Mutating a helical minibinder against a Cytophagales NUDIX protein

The target was a NUDIX domain-containing protein from Cytophagales, or possibly one domain of it.

Target sequence: MMPREQKILPAVSAAIFNDQGHVLLQQRRDTGKWCIISGHVEFGETVEDAMLREIREEINTAAEIIRLIGVYSMPAFATYDHTDHRVQYITSYFEVKLLEVPDISFTNAETRAWRFFSPDALPADLDQVNPYWLVDALNKQSVFIR

Its binding site was largely hydrophobic, taking in the stretch from M74 to T79, loop residues between P119 and P131, and a helix running from Y132 to L138. The binder had 70 residues and met this surface with two helices.

Starting binder: HRSSSEERREEREELIRLINRLYVRVHLLRQAAEEIAGGDPELAEEFMELAKKLEEAIEAMIEIIEENFQ

Backbone model:
């Protein structure tokens, strides 16, 4: 029996804060759970290109990358099992600011809703598998390797 | 019925959500310490030390999850 294929793939994700310090979360249609925007890096892109493309595709809103929060690769929190293969993501995690008020009615086949949440009042059905995503985003002075 | 590994994954997700809530409390405690530092620097230092102890406990929880949940 052949071992299950293992892949390492590059990804990007974003912590997006409004002027009130609330963080933007995406509600997934398939699970109904809330998460930060993320996506794959495509061939030919820098990680910054991929991040801005994902934001345009998912939210249709002009955006600016403020900083790199960190690079996440911890196998315990970055590995996903699929039927035929396993994927470990190496994720470039950015702080991003939207340059205009997003049209929260802009949704797609994957997204049920968008909402800003206070860090004090995150939704109970949050689907963020990395334990550091929020604390690292709230720390404005450091870049984290996780 | 859900499998044993699906139950384990759901437990892991709930623990991570708890960790995120706890980290927010550490952040708020540090902010409170900074606000009182001008008027009562000794009390502010006590709150900063408490925040550090809580952060260390959270890091221990993360290690437990890493070792016991997959």

All structures and binding effects described here were computed, not measured in a laboratory. Each mutant was made from, and compared with, the best design so far, called the reference. Mutations were always in the binder, and the residues they touched belong to the target.

1. I16F and I19L changed the first helix, where I16 rested on the target's F77, V129 and P131 and I19 grazed P131. The pair was predicted to leave stability about the same. The binder shifted, F16 lay against A76 and P131, and L19 had no steady partner. Contacts gained elsewhere may have offset those lost.

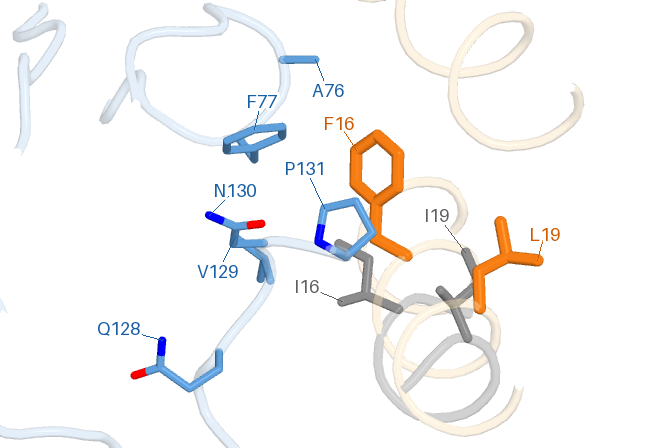
I16F and I19L near target A76, F77, V129 and P131, with old side chains gray, new ones orange and target residues blue. Each close-up shows one of several predicted models, with close polar atoms joined by dashes; some don't hold up in repeat predictions, and the text doesn't count them.

2. R17I removed hydrogen bonds to the target backbone at A124 and L126, while I62Y replaced a second-helix residue touching F77, P131 and Y132. Expected affinity hardly moved. The binder adopted a different pose, with Y62 on Y132 and I17 making no lasting contact, so this said little about the original fit.

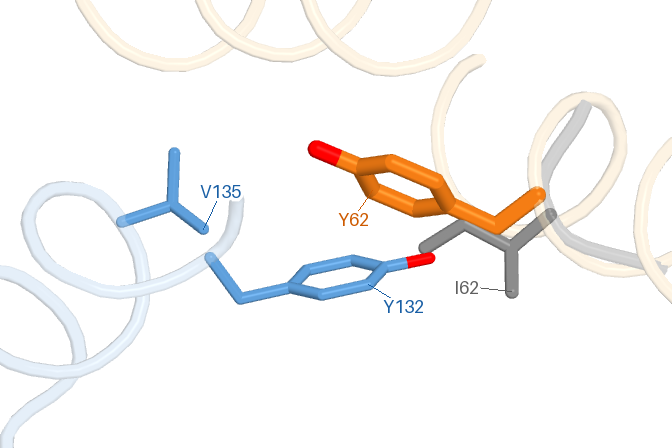
I62Y with target Y132 and V135, the old binder laid onto the new pose.

3. S5E altered a serine that had no regular contact with the target. No real change in stability was predicted. The glutamate found no partner either, which probably explains the indifference.

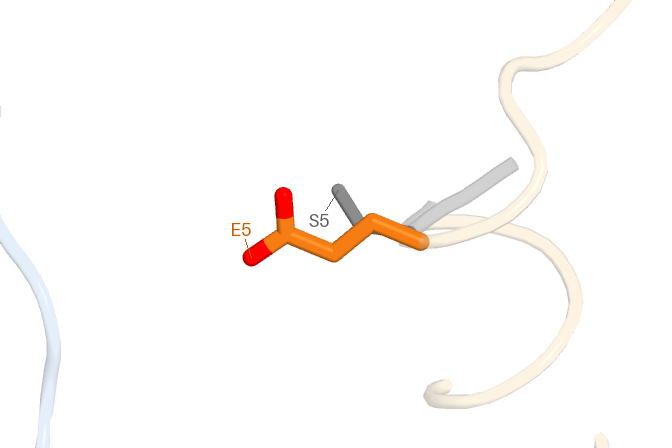
S5E, with no target residue close enough to draw.

4. N20R was paired with R25E. N20 had hydrogen-bonded to and leaned on the target's W133, and R25 had brushed D120. This mutant was predicted to destabilize the complex severely, and no reliable pose emerged. Arginine may have suited the greasy surroundings of W133 poorly, or glutamate may have been repelled by D120.

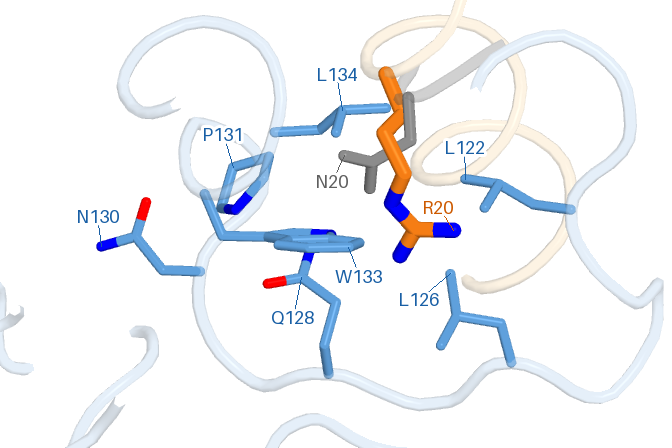
N20R among target L122, L126, P131, W133 and L134.

5. R12K and E34D both preserved charge. R12 had bonded to the backbone of target A76 and rested on F77, while E34 had no steady contact. Affinity was expected to stay roughly level. Lysine reproduced both of the arginine's contacts, and D34 stayed out of the interface.

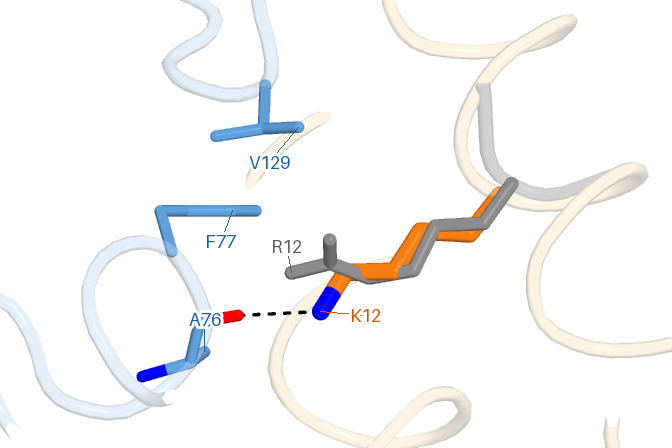
R12K beside target A76, F77 and V129.

6. R12E reversed the charge of that same arginine next to A76 and F77. Predicted stability was again essentially unchanged. E12 only skimmed the two residues, suggesting that the arginine's hydrogen bond had contributed little.

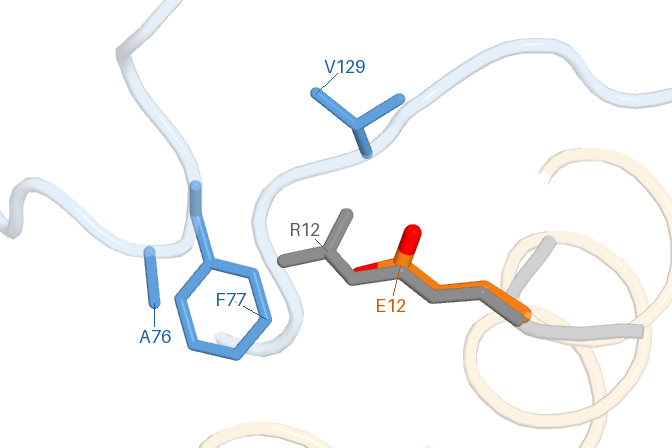
R12E beside target A76, F77 and V129.

7. R12E returned with R21M, which replaced an arginine lightly touching the target's P123 and A124. Together they were expected to neither enhance nor reduce affinity appreciably. E12 again made only glancing contact, and M21 grazed D120. Neither position seemed to bear much load in this design.

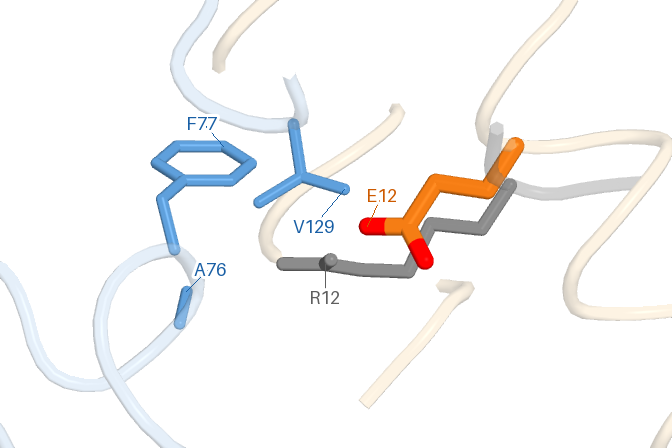
R12E with target A76, F77 and V129.

8. N20F exchanged the asparagine bonded to the target's W133 for an aromatic ring. It was predicted to stabilize the complex greatly, and became the reference. F20 nestled among L122, L126, V129, P131, W133 and L134, apparently filling a hydrophobic pocket that the small, polar asparagine had left underused. Farther along the binder helix, R25, H27 and L28 gained contacts, although E13 lost its salt bridge to target K33.

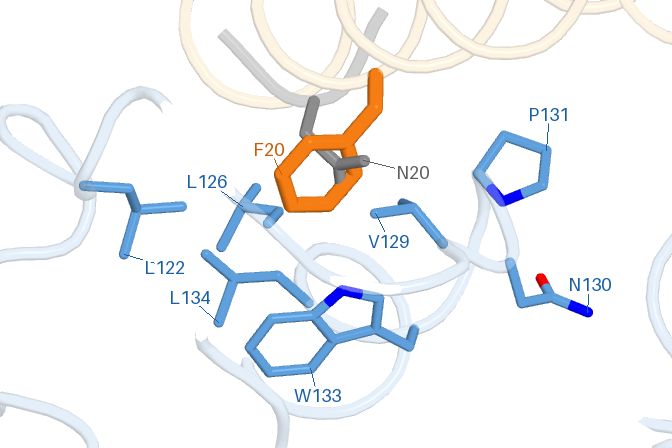
N20F among target L122, L126, V129, P131, W133 and L134.

9. V24A trimmed a valine that sat against the target's P119 and L134. A sharp reduction in affinity was expected. Alanine scarcely reached either residue, and the binder's F20, one turn away, lost touch with L122 and L134. The valine probably both covered this surface and helped seat the ring.

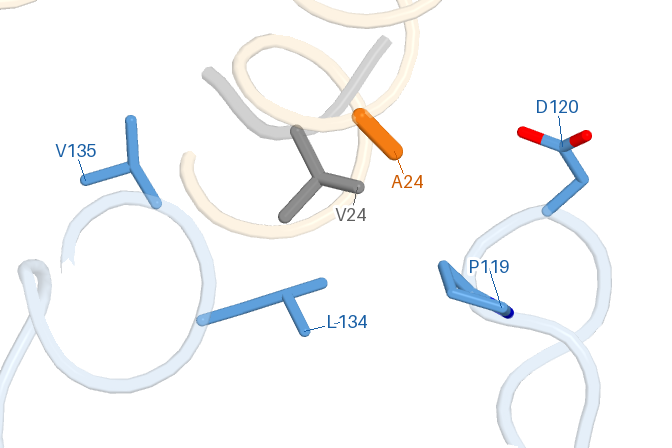
V24A near target P119, D120, L134 and V135.

10. R25E was combined with F69Y. In the reference, R25 bonded to the backbone of target D120, and F69, in the binder's terminal loop, lay on P75, A76 and T79. The prediction was a strongly destabilized complex. With no dependable pose to inspect, charge repulsion at D120 and a poorly accommodated hydroxyl both remained possible causes.

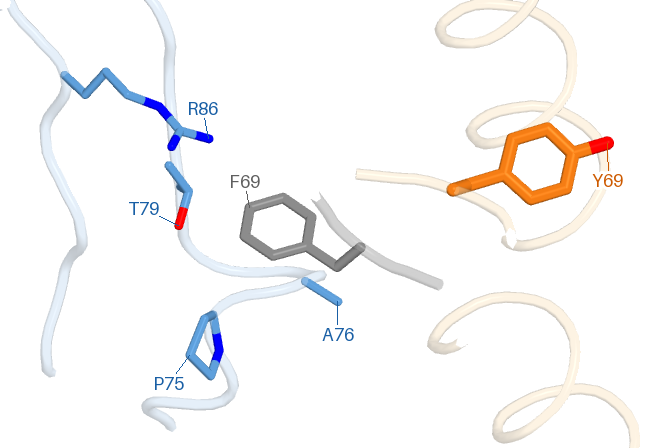
F69Y with target P75, A76, T79 and R86, the mutant laid onto the earlier design's pose.

11. Y23F took the hydroxyl from a ring touching the target's Y132 and V135, and E59D shortened a side chain grazing Y132. These mutations were expected to reduce affinity considerably. F23 kept its partners and added P131, and D59 hydrogen-bonded to Y132, so the local contacts did not explain the drop. Elsewhere, the binder's R25, H27 and L28 each lost a contact.

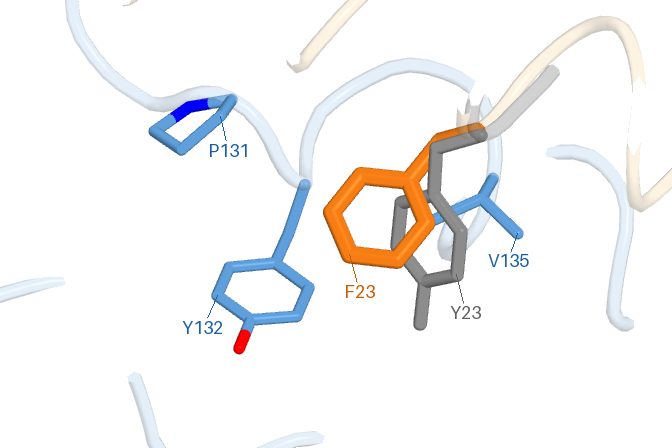
Y23F against target P131, Y132 and V135.

12. R25Y replaced the arginine at the target's D120, and E66R reversed the charge of a residue resting on M74 and A76. Heavy destabilization was predicted. The binder had no trustworthy placement, leaving it unclear which mutation was responsible.

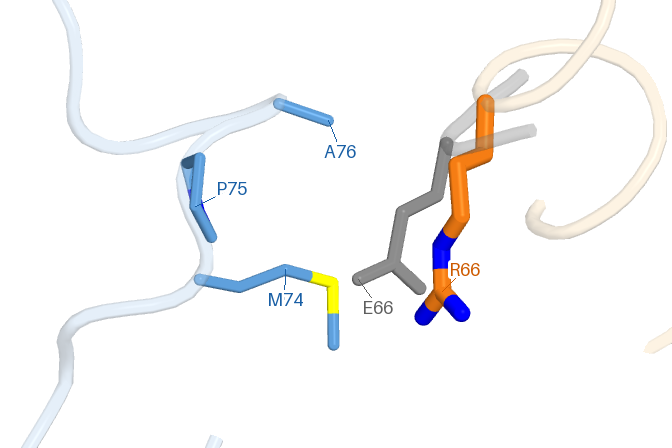
E66R near target M74, P75 and A76.

13. R21E came with Q70L. R21 now hydrogen-bonded to the target backbone at L122, P123 and A124, and the backbone of Q70 bonded to R86. Expected affinity fell steeply. E21 made no stable contact, while L70 settled on P75 and A76. Glutamate cannot donate hydrogen bonds to backbone carbonyls, which may have mattered with R21 so engaged, though its effect was not isolated.

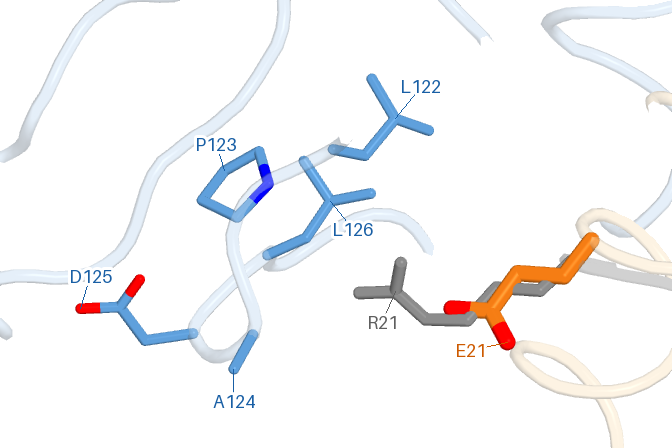
R21E beside the target segment from L122 to L126.

14. R17N shortened an arginine bonded to the backbone of target L126 and close to the like charge of K33, while F69Y again altered the ring on P75, A76 and T79. The pair was predicted to destabilize the complex. N17 only brushed L126, Y69 had no steady contact, and F20 lost L134. Weaker anchoring at either mutated position could have been responsible.

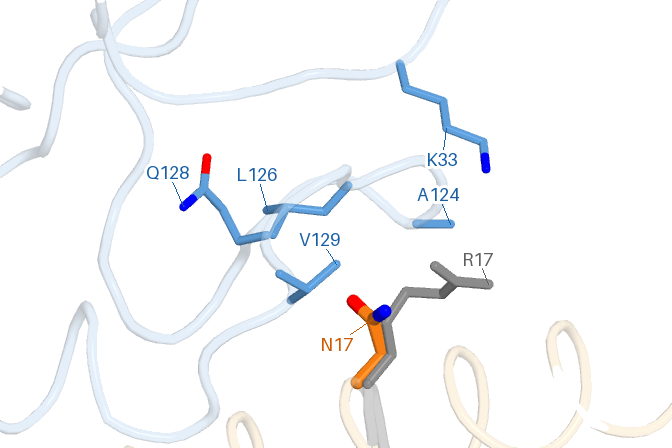
R17N near target K33, A124, L126, Q128 and V129.

15. R25K kept a positive charge beside the target's D120, and F69Y once more changed the ring on the P75 patch. This mutant was expected to reduce affinity greatly. K25 formed a salt bridge with D120, but Y69 again sat off the target. The hydroxyl may have been unwelcome on that mostly nonpolar patch, although F69Y was never tested alone.

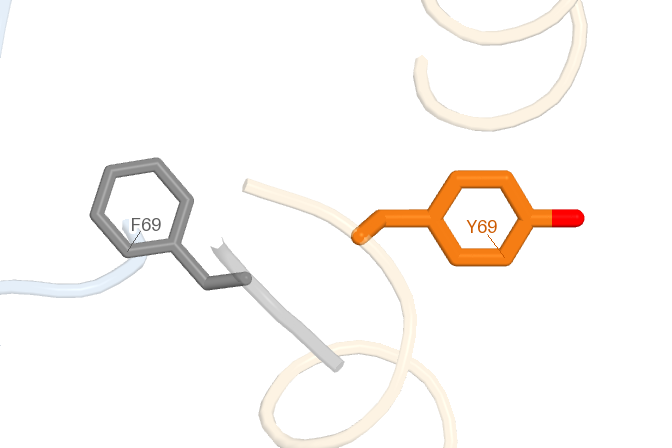
F69Y, the old binder laid onto the new pose, with no target residue close enough to draw.

16. Y23L and L28F changed residues lying on the target's Y132 and V135, and on P119 and D120, respectively. They were predicted to stabilize the complex, and both were carried into the new reference. L23 kept the tyrosine's partners and added P131, while F28 covered the same residues as the leucine. The binder's E13 and I16 reached Q128, though R25 lost its hydrogen bond. A snugger hydrophobic fit was plausible, but neither mutation could be credited alone.

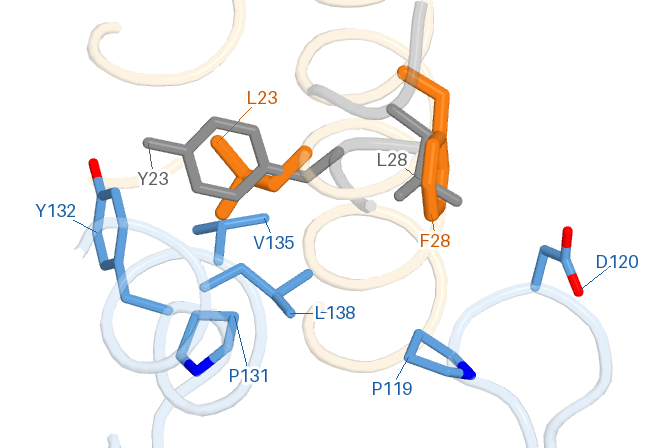
Y23L and L28F with target P119, D120, P131, Y132, V135 and L138.

17. R9I replaced an early first-helix arginine with no persistent target contact. It made little difference to expected affinity. The isoleucine was equally unengaged, so its hydrophobicity apparently had nothing to act on.

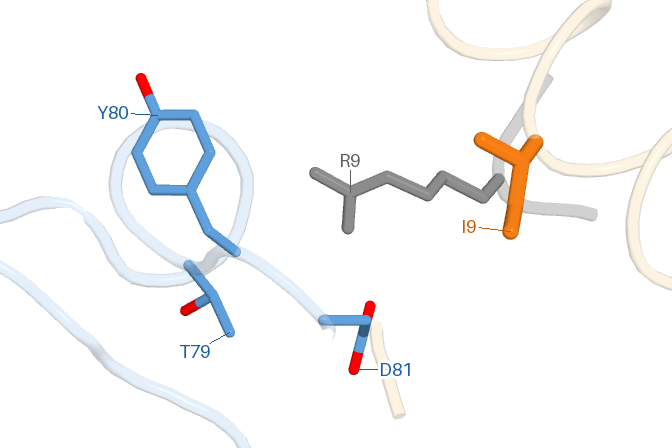
R9I with target T79, Y80 and D81.

18. L23R put a charge in place of the leucine on the target's P131, Y132 and V135. Stability was predicted to hold about steady, so leucine stayed. R23 still lay along Y132 and V135, bonded to the Y132 backbone and formed a salt bridge with D136. Losing P131 and approaching the positive R146 may have cancelled those gains.

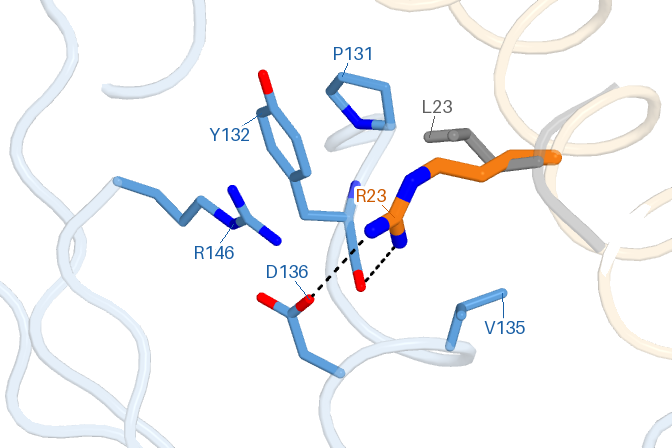
L23R near target P131, Y132, V135, D136 and R146.

The best design was mutant 16, carrying N20F, Y23L and L28F. Its interface was modelled with confidence, and it was predicted to form a far more stable complex than the starting binder.

Final binder: HRSSSEERREEREELIRLIFRLLVRVHFLRQAAEEIAGGDPELAEEFMELAKKLEEAIEAMIEIIEENFQ

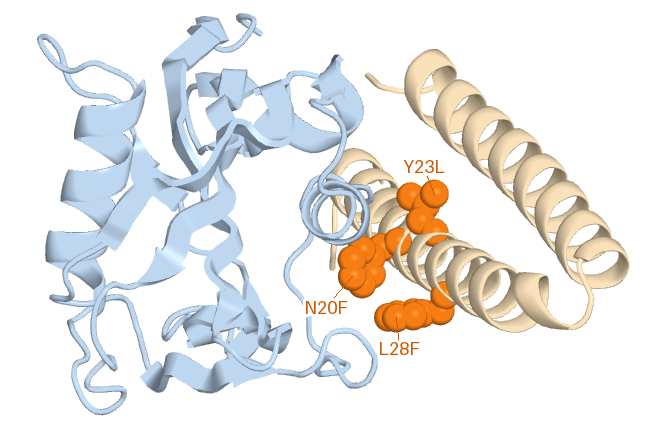
The final complex, with the target pale blue, the binder pale orange and side chains that differ from the start as orange spheres.

Above all, the predictions favored phenylalanine at binder position 20, in the pocket formed by the target's L122, L126, P131, W133 and L134, with valine rather than alanine beside it at 24. They also favored the pairing of L23, on Y132 and V135, with F28, on P119 and D120, although 23 accepted arginine too. The binder's I16, I62 and F69 extended the hydrophobic contact over the target's F77 and its neighbors. Positions 5, 9, 12 and 34 tolerated the changes tried.

The clearest thing to avoid was shrinking V24. The predictions also argued for caution with tyrosine at 69, any replacement of R25, arginine at 20 or 66, and the pairs R21E with Q70L, Y23F with E59D, and R17N with F69Y, though these losses all came from double mutants. Overall, they favored well-fitted nonpolar side chains over added hydrogen bonds or salt bridges.